# Minibinder design against a bacterial plasmid stabilization protein

Target sequence: MTRLVYRAAARRALAEIAAHIARESGSRSVAENFVDRLVAYCEKLASLPGLLGRPRPELGRDYRSIPFGNYVILLRYADQDGPRSGIYIVHIIHGARDIEAVSEPFDRDPDA

Starting binder: MSKKDKELYKNLVEHAKSALEAFKQISSYEKREGYKKKLKEFIEEQLDLVLEATGSEELYNAVKEKYEEILNQ

A model of the two together, with the target as the first chain:
């Protein structure tokens, strides 16, 4: 069973996405549904075998990205085959942004 | 397609390719069809999201066509 952990930047991004959608749509329900679908997608990712997503070696070893609508989920596979094996959701950004400008170094993640 | 749509297309295609590579790494024949189905569903969920997010039938159709090419190999 693969661990799924949201780092601080990803948790902040989820809150910001929800606020943006609620403002744009005028509906808190629409915003919550979108975030729920995004979270469910990450949970499905954690239930699947292999290394999924586009490799992002410019961010570091084991970093990958997965699209979700107009957003990009930045993630890292950690400690494969070890006791800390897991998927870390590092950030969630709007798809046109420069990923290098917004990603945290993989070794500096604050405690999720 | 716009520059934004072309970049999204590229990301969506790479997403499907990563699923194909993950499927190739499955060693258990008992689990292969189950995982293949789950991986396909995981990738195809993006088709509805693309149309919802962009409103672009051109992008949706391009991605759908490419997904069928990749995932049915």
């Amino acid at each position: 069973m693969t661990r799924l952990v949201y780092r601080a930047a990803a948790r902040r991004a989820l809150a910001e996405i929800a606020a943006h959608i609620a403002r744009e749509s005028g509906s808190r329900s629409v915003a919550e549904n979108f975030v729920d679908r995004l979270v469910a997608y990450c949970e499905k990712l954690a239930s699947l075998p292999g290394l999924l997503g586009r490799p992002r070696p410019e961010l570091g070893r084991d970093y990958r990205s997965i699209p979700f609508g107009n957003y990009v989920i930045l993630l890292r596979y950690a400690d494969q085959d070890g006791p800390r094996s897991g998927i870390y959701i590092v950030h969630i950004i709007h798809g046109a942004r420069d990923i290098e400008a917004v990603s945290e170094p993989f070794d500096r993640d604050p405690d999720a | 397609m716009s520059k934004k749509d072309k970049e999204l297309y590229k990301n969506l295609v790479e997403h499907a390719k990563s699923a194909l590579e993950a499927f190739k790494q499955i060693s258990s024949y008992e689990k292969r069809e189950g995982y293949k189905k789950k991986l396909k569903e995981f990738i195809e969920e993006q088709l509805d999201l693309v149309l919802e997010a962009t409103g672009s039938e051109e992008l949706y159709n391009a991605v759908k066509e490419k997904y069928e090419e990749i995932l049915n190999q």

Every structure and outcome here comes from computational prediction of the interface, with no affinity measured.

## Contacts along the two binder helices

Round 1 makes the swap Leu49→Ala in the binder's second helix, giving a far poorer predicted binder than the starting design. Leu49 rests against target Phe68, and with alanine the binder cannot be placed reliably. A lone methyl group is probably too short to keep this hydrophobic contact.

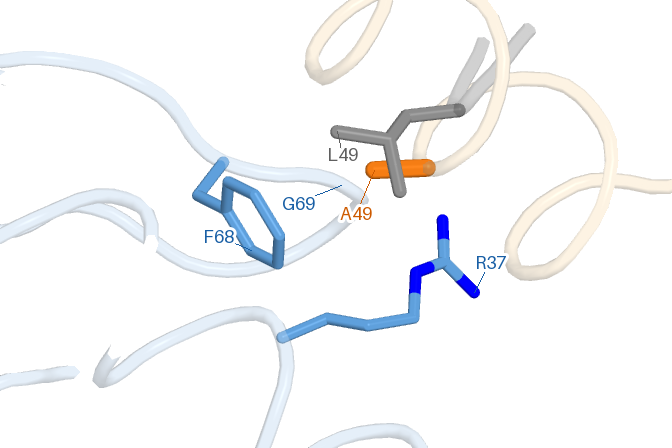
Leu49→Ala near target Arg37, Phe68 and Gly69, with the old side chain gray, the new one orange and target residues blue. These views use one predicted model apiece and draw its polar contacts as dashes; the description keeps to bonds found in a majority of the models.

In round 2, His15→Gln on the first helix yields a much poorer predicted binder. His15 hydrogen-bonds to target Tyr41 and lies against Ile66 and Pro67, whereas the variant has no dependable bound model. Glutamine can also form hydrogen bonds, so the missing feature may be the flat ring that covers these nonpolar residues.

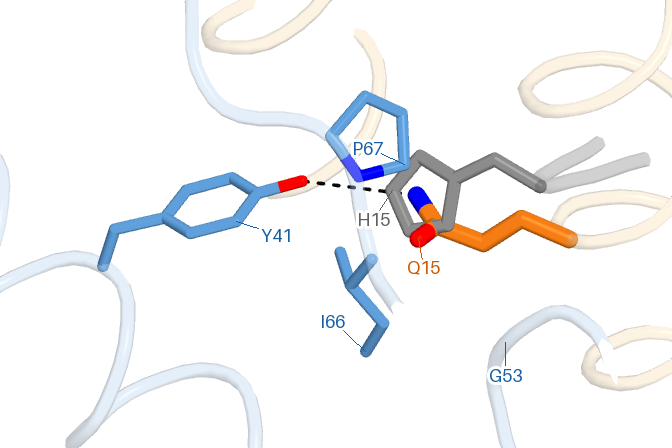
His15→Gln among target Tyr41, Gly53, Ile66 and Pro67.

Round 3 tries Glu52→Arg on the second helix, and this too is a far poorer predicted binder. Glu52 forms a salt bridge with target Arg37. Reversing the charge would bring two arginines together, and their repulsion may be why no convincing complex emerges.

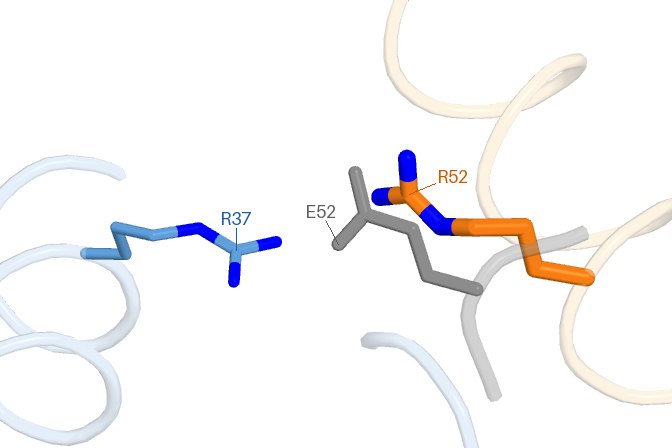
Glu52→Arg beside target Arg37.

With Glu14→Lys on the first helix, round 4 produces a much poorer predicted binder. Glu14 lies against target Arg54 without a salt bridge, and the lysine variant's position on the target is uncertain. Even so, a negative side chain plausibly suits that arginine better than a positive one.

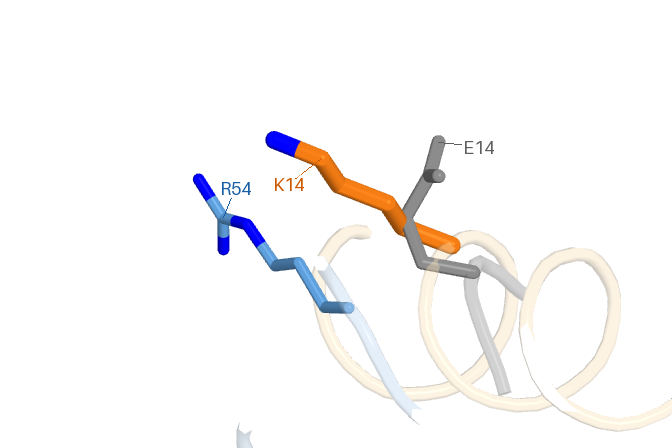
Glu14→Lys beside target Arg54, with the variant overlaid on the earlier design's pose.

## Around target Leu48 and Leu52

Round 5 introduces Lys38→Glu on the second helix, and the result is a poorer predicted binder. Lys38 only grazes target Leu48, and glutamate finds no lasting partner. Farther along the helix, the backbone of binder Ala53 loses its hydrogen bond to target Asn70. The local contacts do not explain the decline.

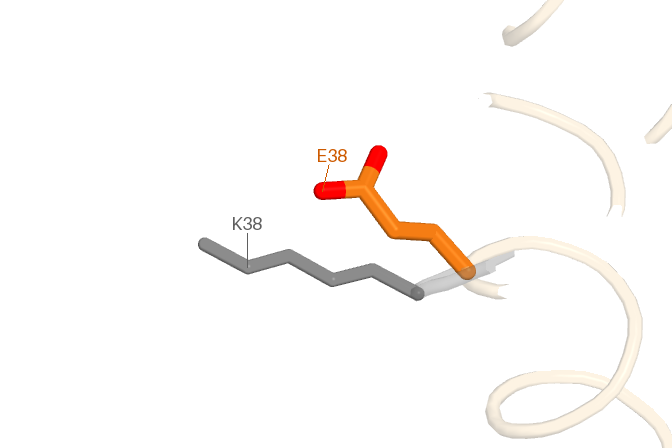
Lys38→Glu, with the old binder overlaid on the new pose and no target residue near enough to draw.

Phe42→Tyr, also on the second helix, gives a poorer predicted binder in round 6. Phe42 nestles among target Tyr41, Lys44, Leu45, Leu48 and Leu52, and its backbone hydrogen-bonds to Tyr41. Tyrosine loses that bond and the Leu52 contact, although binder Ala22 now meets target Pro49. The added hydroxyl seems ill suited to this largely nonpolar patch.

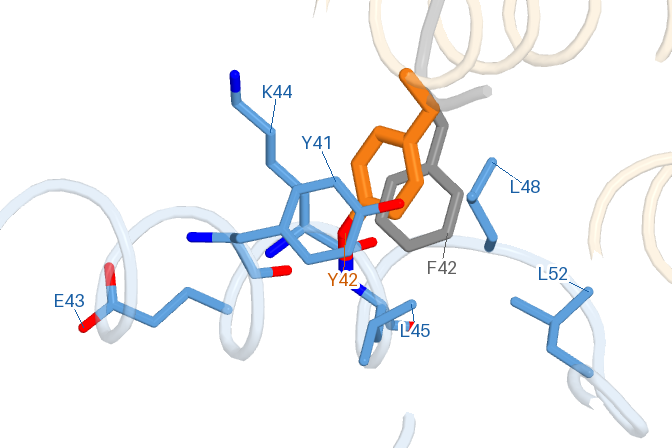
Phe42→Tyr among target Tyr41, Lys44, Leu45, Leu48 and Leu52.

Round 7 puts Ala22→Trp into the first helix, making a far poorer predicted binder. Ala22 sits at the edge of contact with target Pro49, Gly50 and Leu52. Tryptophan leaves no reliable docking arrangement, which suggests that its large ring lacks room beside this target loop.

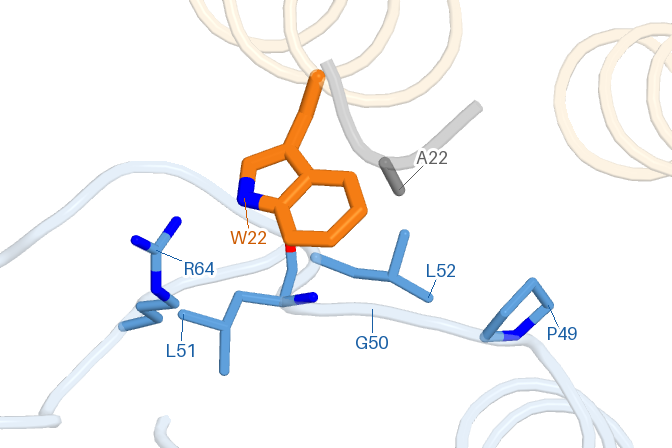
Ala22→Trp near target Pro49, Gly50, Leu51, Leu52 and Arg64.

The swap in round 8 is Lys38→Met, and the variant is a poorer predicted binder. Methionine trades lysine's glancing contact with target Leu48 for packing against target Lys44, so a firmer local contact does not guarantee improvement. Both replacements at binder position 38 remove a positive charge, but the contacts do not show why that would matter.

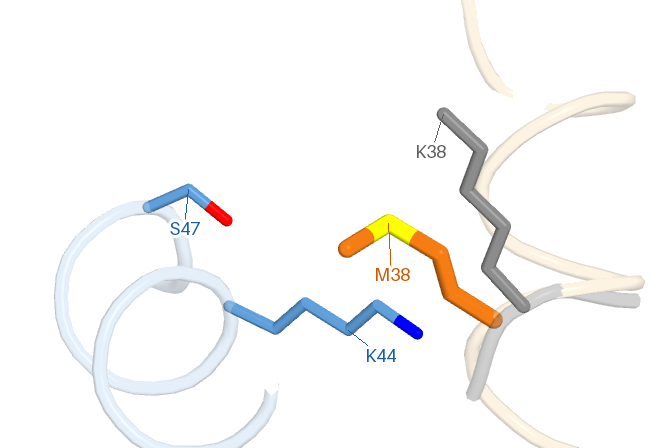
Lys38→Met near target Lys44 and Ser47, with the old binder overlaid on the new pose.

## The ends of the interface and the target's Leu52 loop

Round 9 tests Glu7→Asp early in the first helix, giving about as good a predicted binder as the starting design, which remains the running best. Glu7 makes a salt bridge with target Arg54, while the shorter aspartate holds no steady contact. That bridge appears dispensable here, at least while the negative charge is kept.

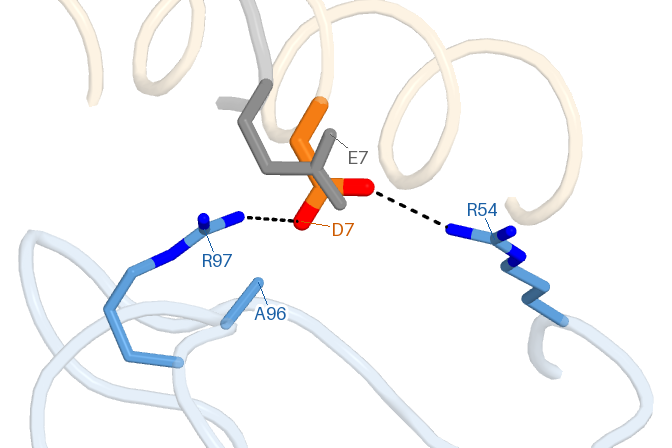
Glu7→Asp near target Arg54, Ala96 and Arg97.

In round 10, the first-helix swap Ala19→Glu makes a much poorer predicted binder. Ala19 just brushes target Leu52, and the glutamate variant has no trustworthy placement. A larger side chain may crowd this spot, and burying a charge beside leucine would add to the cost.

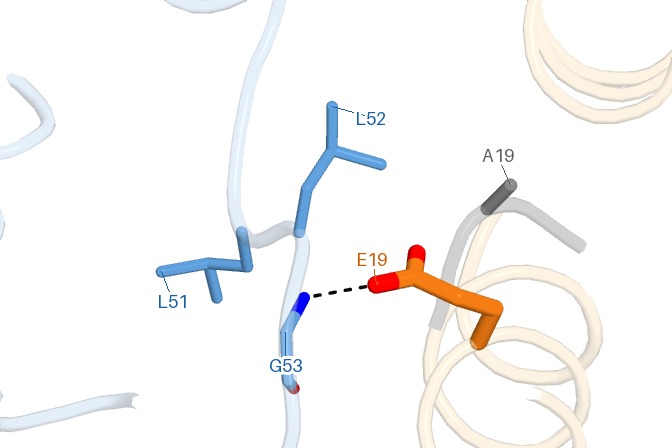
Ala19→Glu beside target Leu51, Leu52 and Gly53.

Round 11 brings Ala53→Leu to the second helix and returns a poorer predicted binder. Ala53 touches target Gly69, and its backbone hydrogen-bonds to Asn70. Leucine keeps the Gly69 contact and reaches target Phe34 but loses the bond, while binder Ala22 settles against target Gly50. The extra bulk may shift the helix enough to outweigh the new packing.

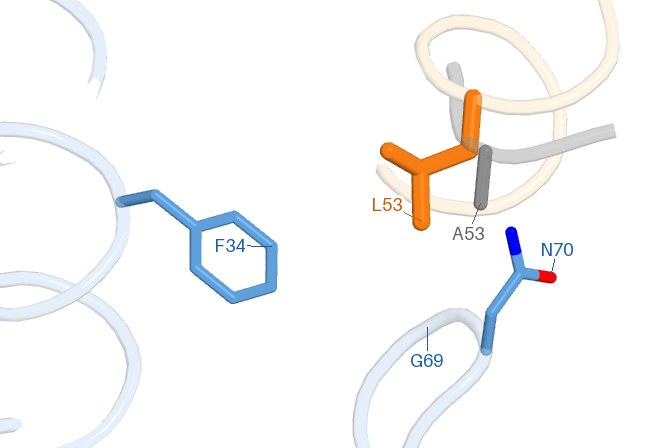
Ala53→Leu near target Phe34, Gly69 and Asn70.

The Ala22→His variant of round 12 is a poorer predicted binder. Where alanine only skims the loop, histidine presses against target Gly50 and Leu51 and hydrogen-bonds to the Leu51 backbone. However, binder Glu7 loses its salt bridge to target Arg54, and binder Asn11 and Ser18 lose their packing on target Pro67 and Leu52, respectively. The ring appears to fit at the expense of the rest of the first helix.

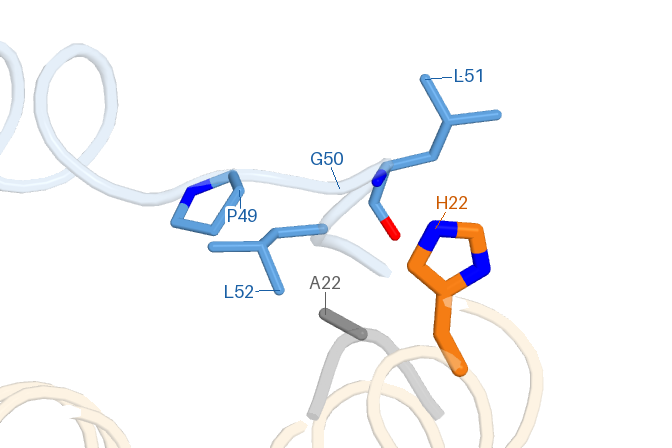
Ala22→His beside target Pro49, Gly50, Leu51 and Leu52.

Round 13 tries Ala22→Leu and gives a far poorer predicted binder. Alanine's light contact with target Pro49, Gly50 and Leu52 gives way to a complex that cannot be modelled with confidence. Tryptophan, histidine and leucine differ in chemistry but all exceed alanine in size, so limited space is the likeliest shared cause.

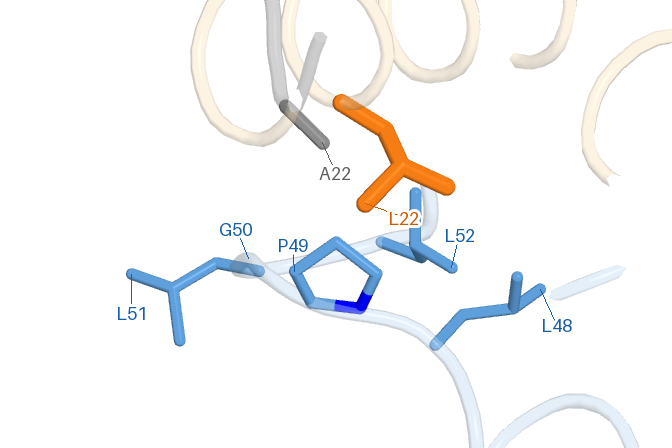
Ala22→Leu near target Leu48 through Leu52, with the variant overlaid on the earlier design's pose.

## The first helix opposite target Leu52, Arg54 and Ile66

In round 14, Lys10→Glu on the first helix produces a better predicted binder and becomes the running best. Neither side chain holds a steady contact with the target, although binder Gln46 gains packing against target Pro67. Direct contacts therefore explain little. One possibility is a longer-range attraction between the more negative helix and target arginines such as Arg54.

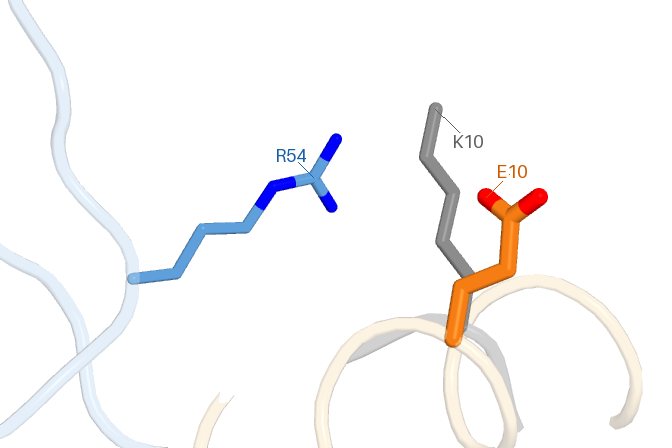
Lys10→Glu with target Arg54.

Round 15 adds Ala19→Ile to the Glu10 design, and the result is a poorer predicted binder than that running best. Isoleucine only brushes target Leu52, as alanine does, and lightly touches Leu48. Binder Leu39 loses its packing on both of these leucines, and the backbone of binder Phe42 loses its bond to target Tyr41. Binder Glu45 gains a salt bridge to target Arg37 and binder Leu49 meets target Gly69, but these do not compensate. As with glutamate, added bulk here seems to disturb the fit.

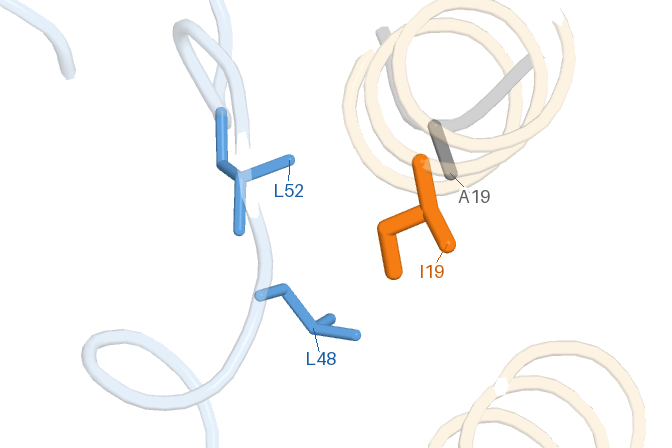
Ala19→Ile near target Leu48 and Leu52.

Round 16 applies His15→Phe to the Glu10 design, giving a far better predicted binder that takes over as the running best. Phenylalanine gives up histidine's hydrogen bond to target Tyr41 and its contact with Pro67, and packs against target Leu52 and Ile66. A fully nonpolar ring probably matches these aliphatic side chains better than histidine does.

The surrounding contacts shift as well. Binder Glu7 gains a salt bridge to target Arg56, and binder Leu8 and Tyr35 reach target Pro67 and Leu48, respectively. Binder Ser18 stops packing against target Gly53, and binder Leu39 leaves target Leu48 and Leu52, so the Leu39 contacts are apparently not essential.

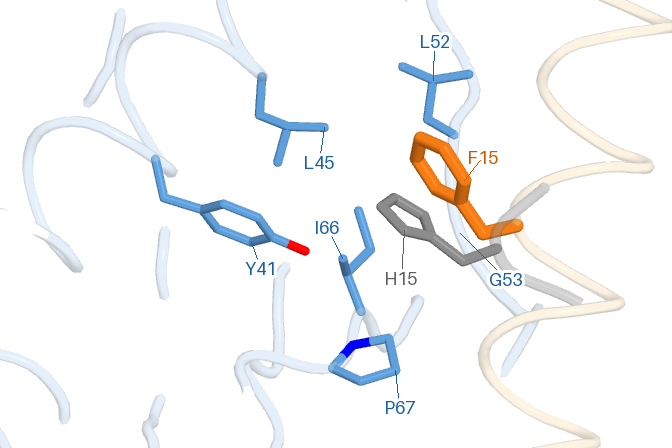
His15→Phe among target Tyr41, Leu45, Leu52, Gly53, Ile66 and Pro67.

With Phe15→Lys in round 17, the design is a far poorer predicted binder than the running best. The ring that packs against target Leu52 and Ile66 is gone, and no credible bound arrangement remains. Lysine would put a charge into a hydrophobic site. Together with the glutamine result, this suggests that the position prefers a ring, ideally a nonpolar one.

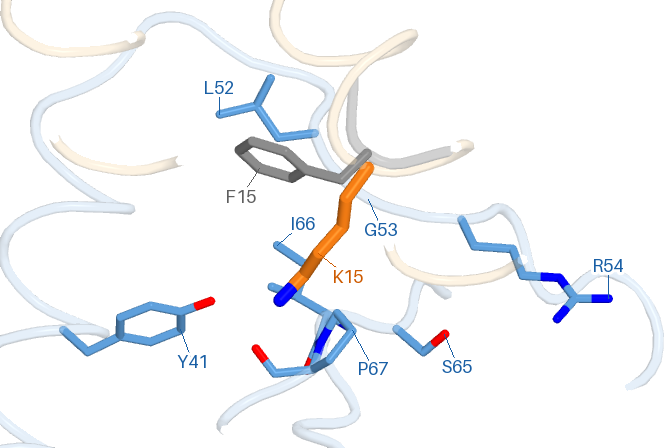
Phe15→Lys near target Tyr41, Leu52, Arg54, Ile66 and Pro67, with the variant overlaid on the earlier design's pose.

## The interface as a whole

The best design overall carries Lys10→Glu/His15→Phe. It is a far better predicted binder than the starting design, and its interface is modelled with confidence.

Final binder: MSKKDKELYENLVEFAKSALEAFKQISSYEKREGYKKKLKEFIEEQLDLVLEATGSEELYNAVKEKYEEILNQ

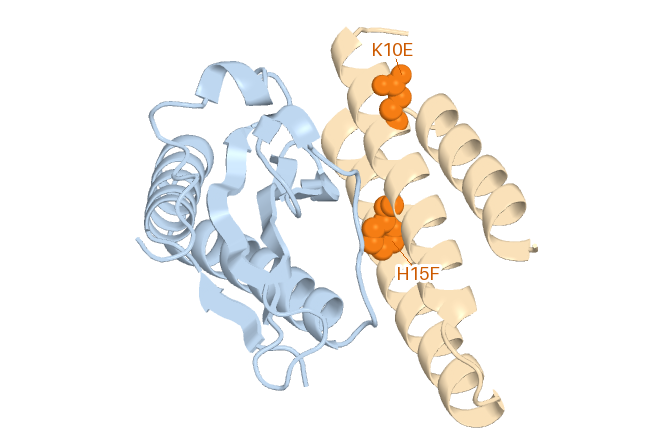
The final complex, with the target pale blue, the binder pale orange and the side chains from Lys10→Glu/His15→Phe as orange spheres.

The predictions favor a binder with a hydrophobic center. Binder Phe15 covers target Leu52 and Ile66, binder Phe42 covers target Tyr41, Lys44, Leu45 and Leu48, and binder Leu49 reaches target Phe68. Around them, binder Leu8 and Leu12 rest on target Pro67, and binder Tyr35 on target Leu48 and Pro49. Binder Asn11, Ser18 and Gln46 hydrogen-bond to target Ser65, the Gly53 backbone and Tyr41, respectively. These surrounding positions are untested by swaps.

Near the target's arginines, the predictions favor acidic side chains. Binder Glu45 and Glu52 pair with target Arg37, binder Glu7 with target Arg54 and Arg56, and binder Glu14 lies against Arg54. Aspartate does about as well at position 7 of the starting binder, and glutamate is preferred to lysine at position 10 even without direct contact.

Alanine is favored at binder positions 19, 22 and 53, and lysine at 38 for reasons that remain unclear. The changes to avoid, as far as the predictions go, are extra bulk at those alanines, positive charge at 14 or 52, a shortened side chain at 49, a hydroxyl on the ring at 42, and a flexible polar or charged side chain at 15.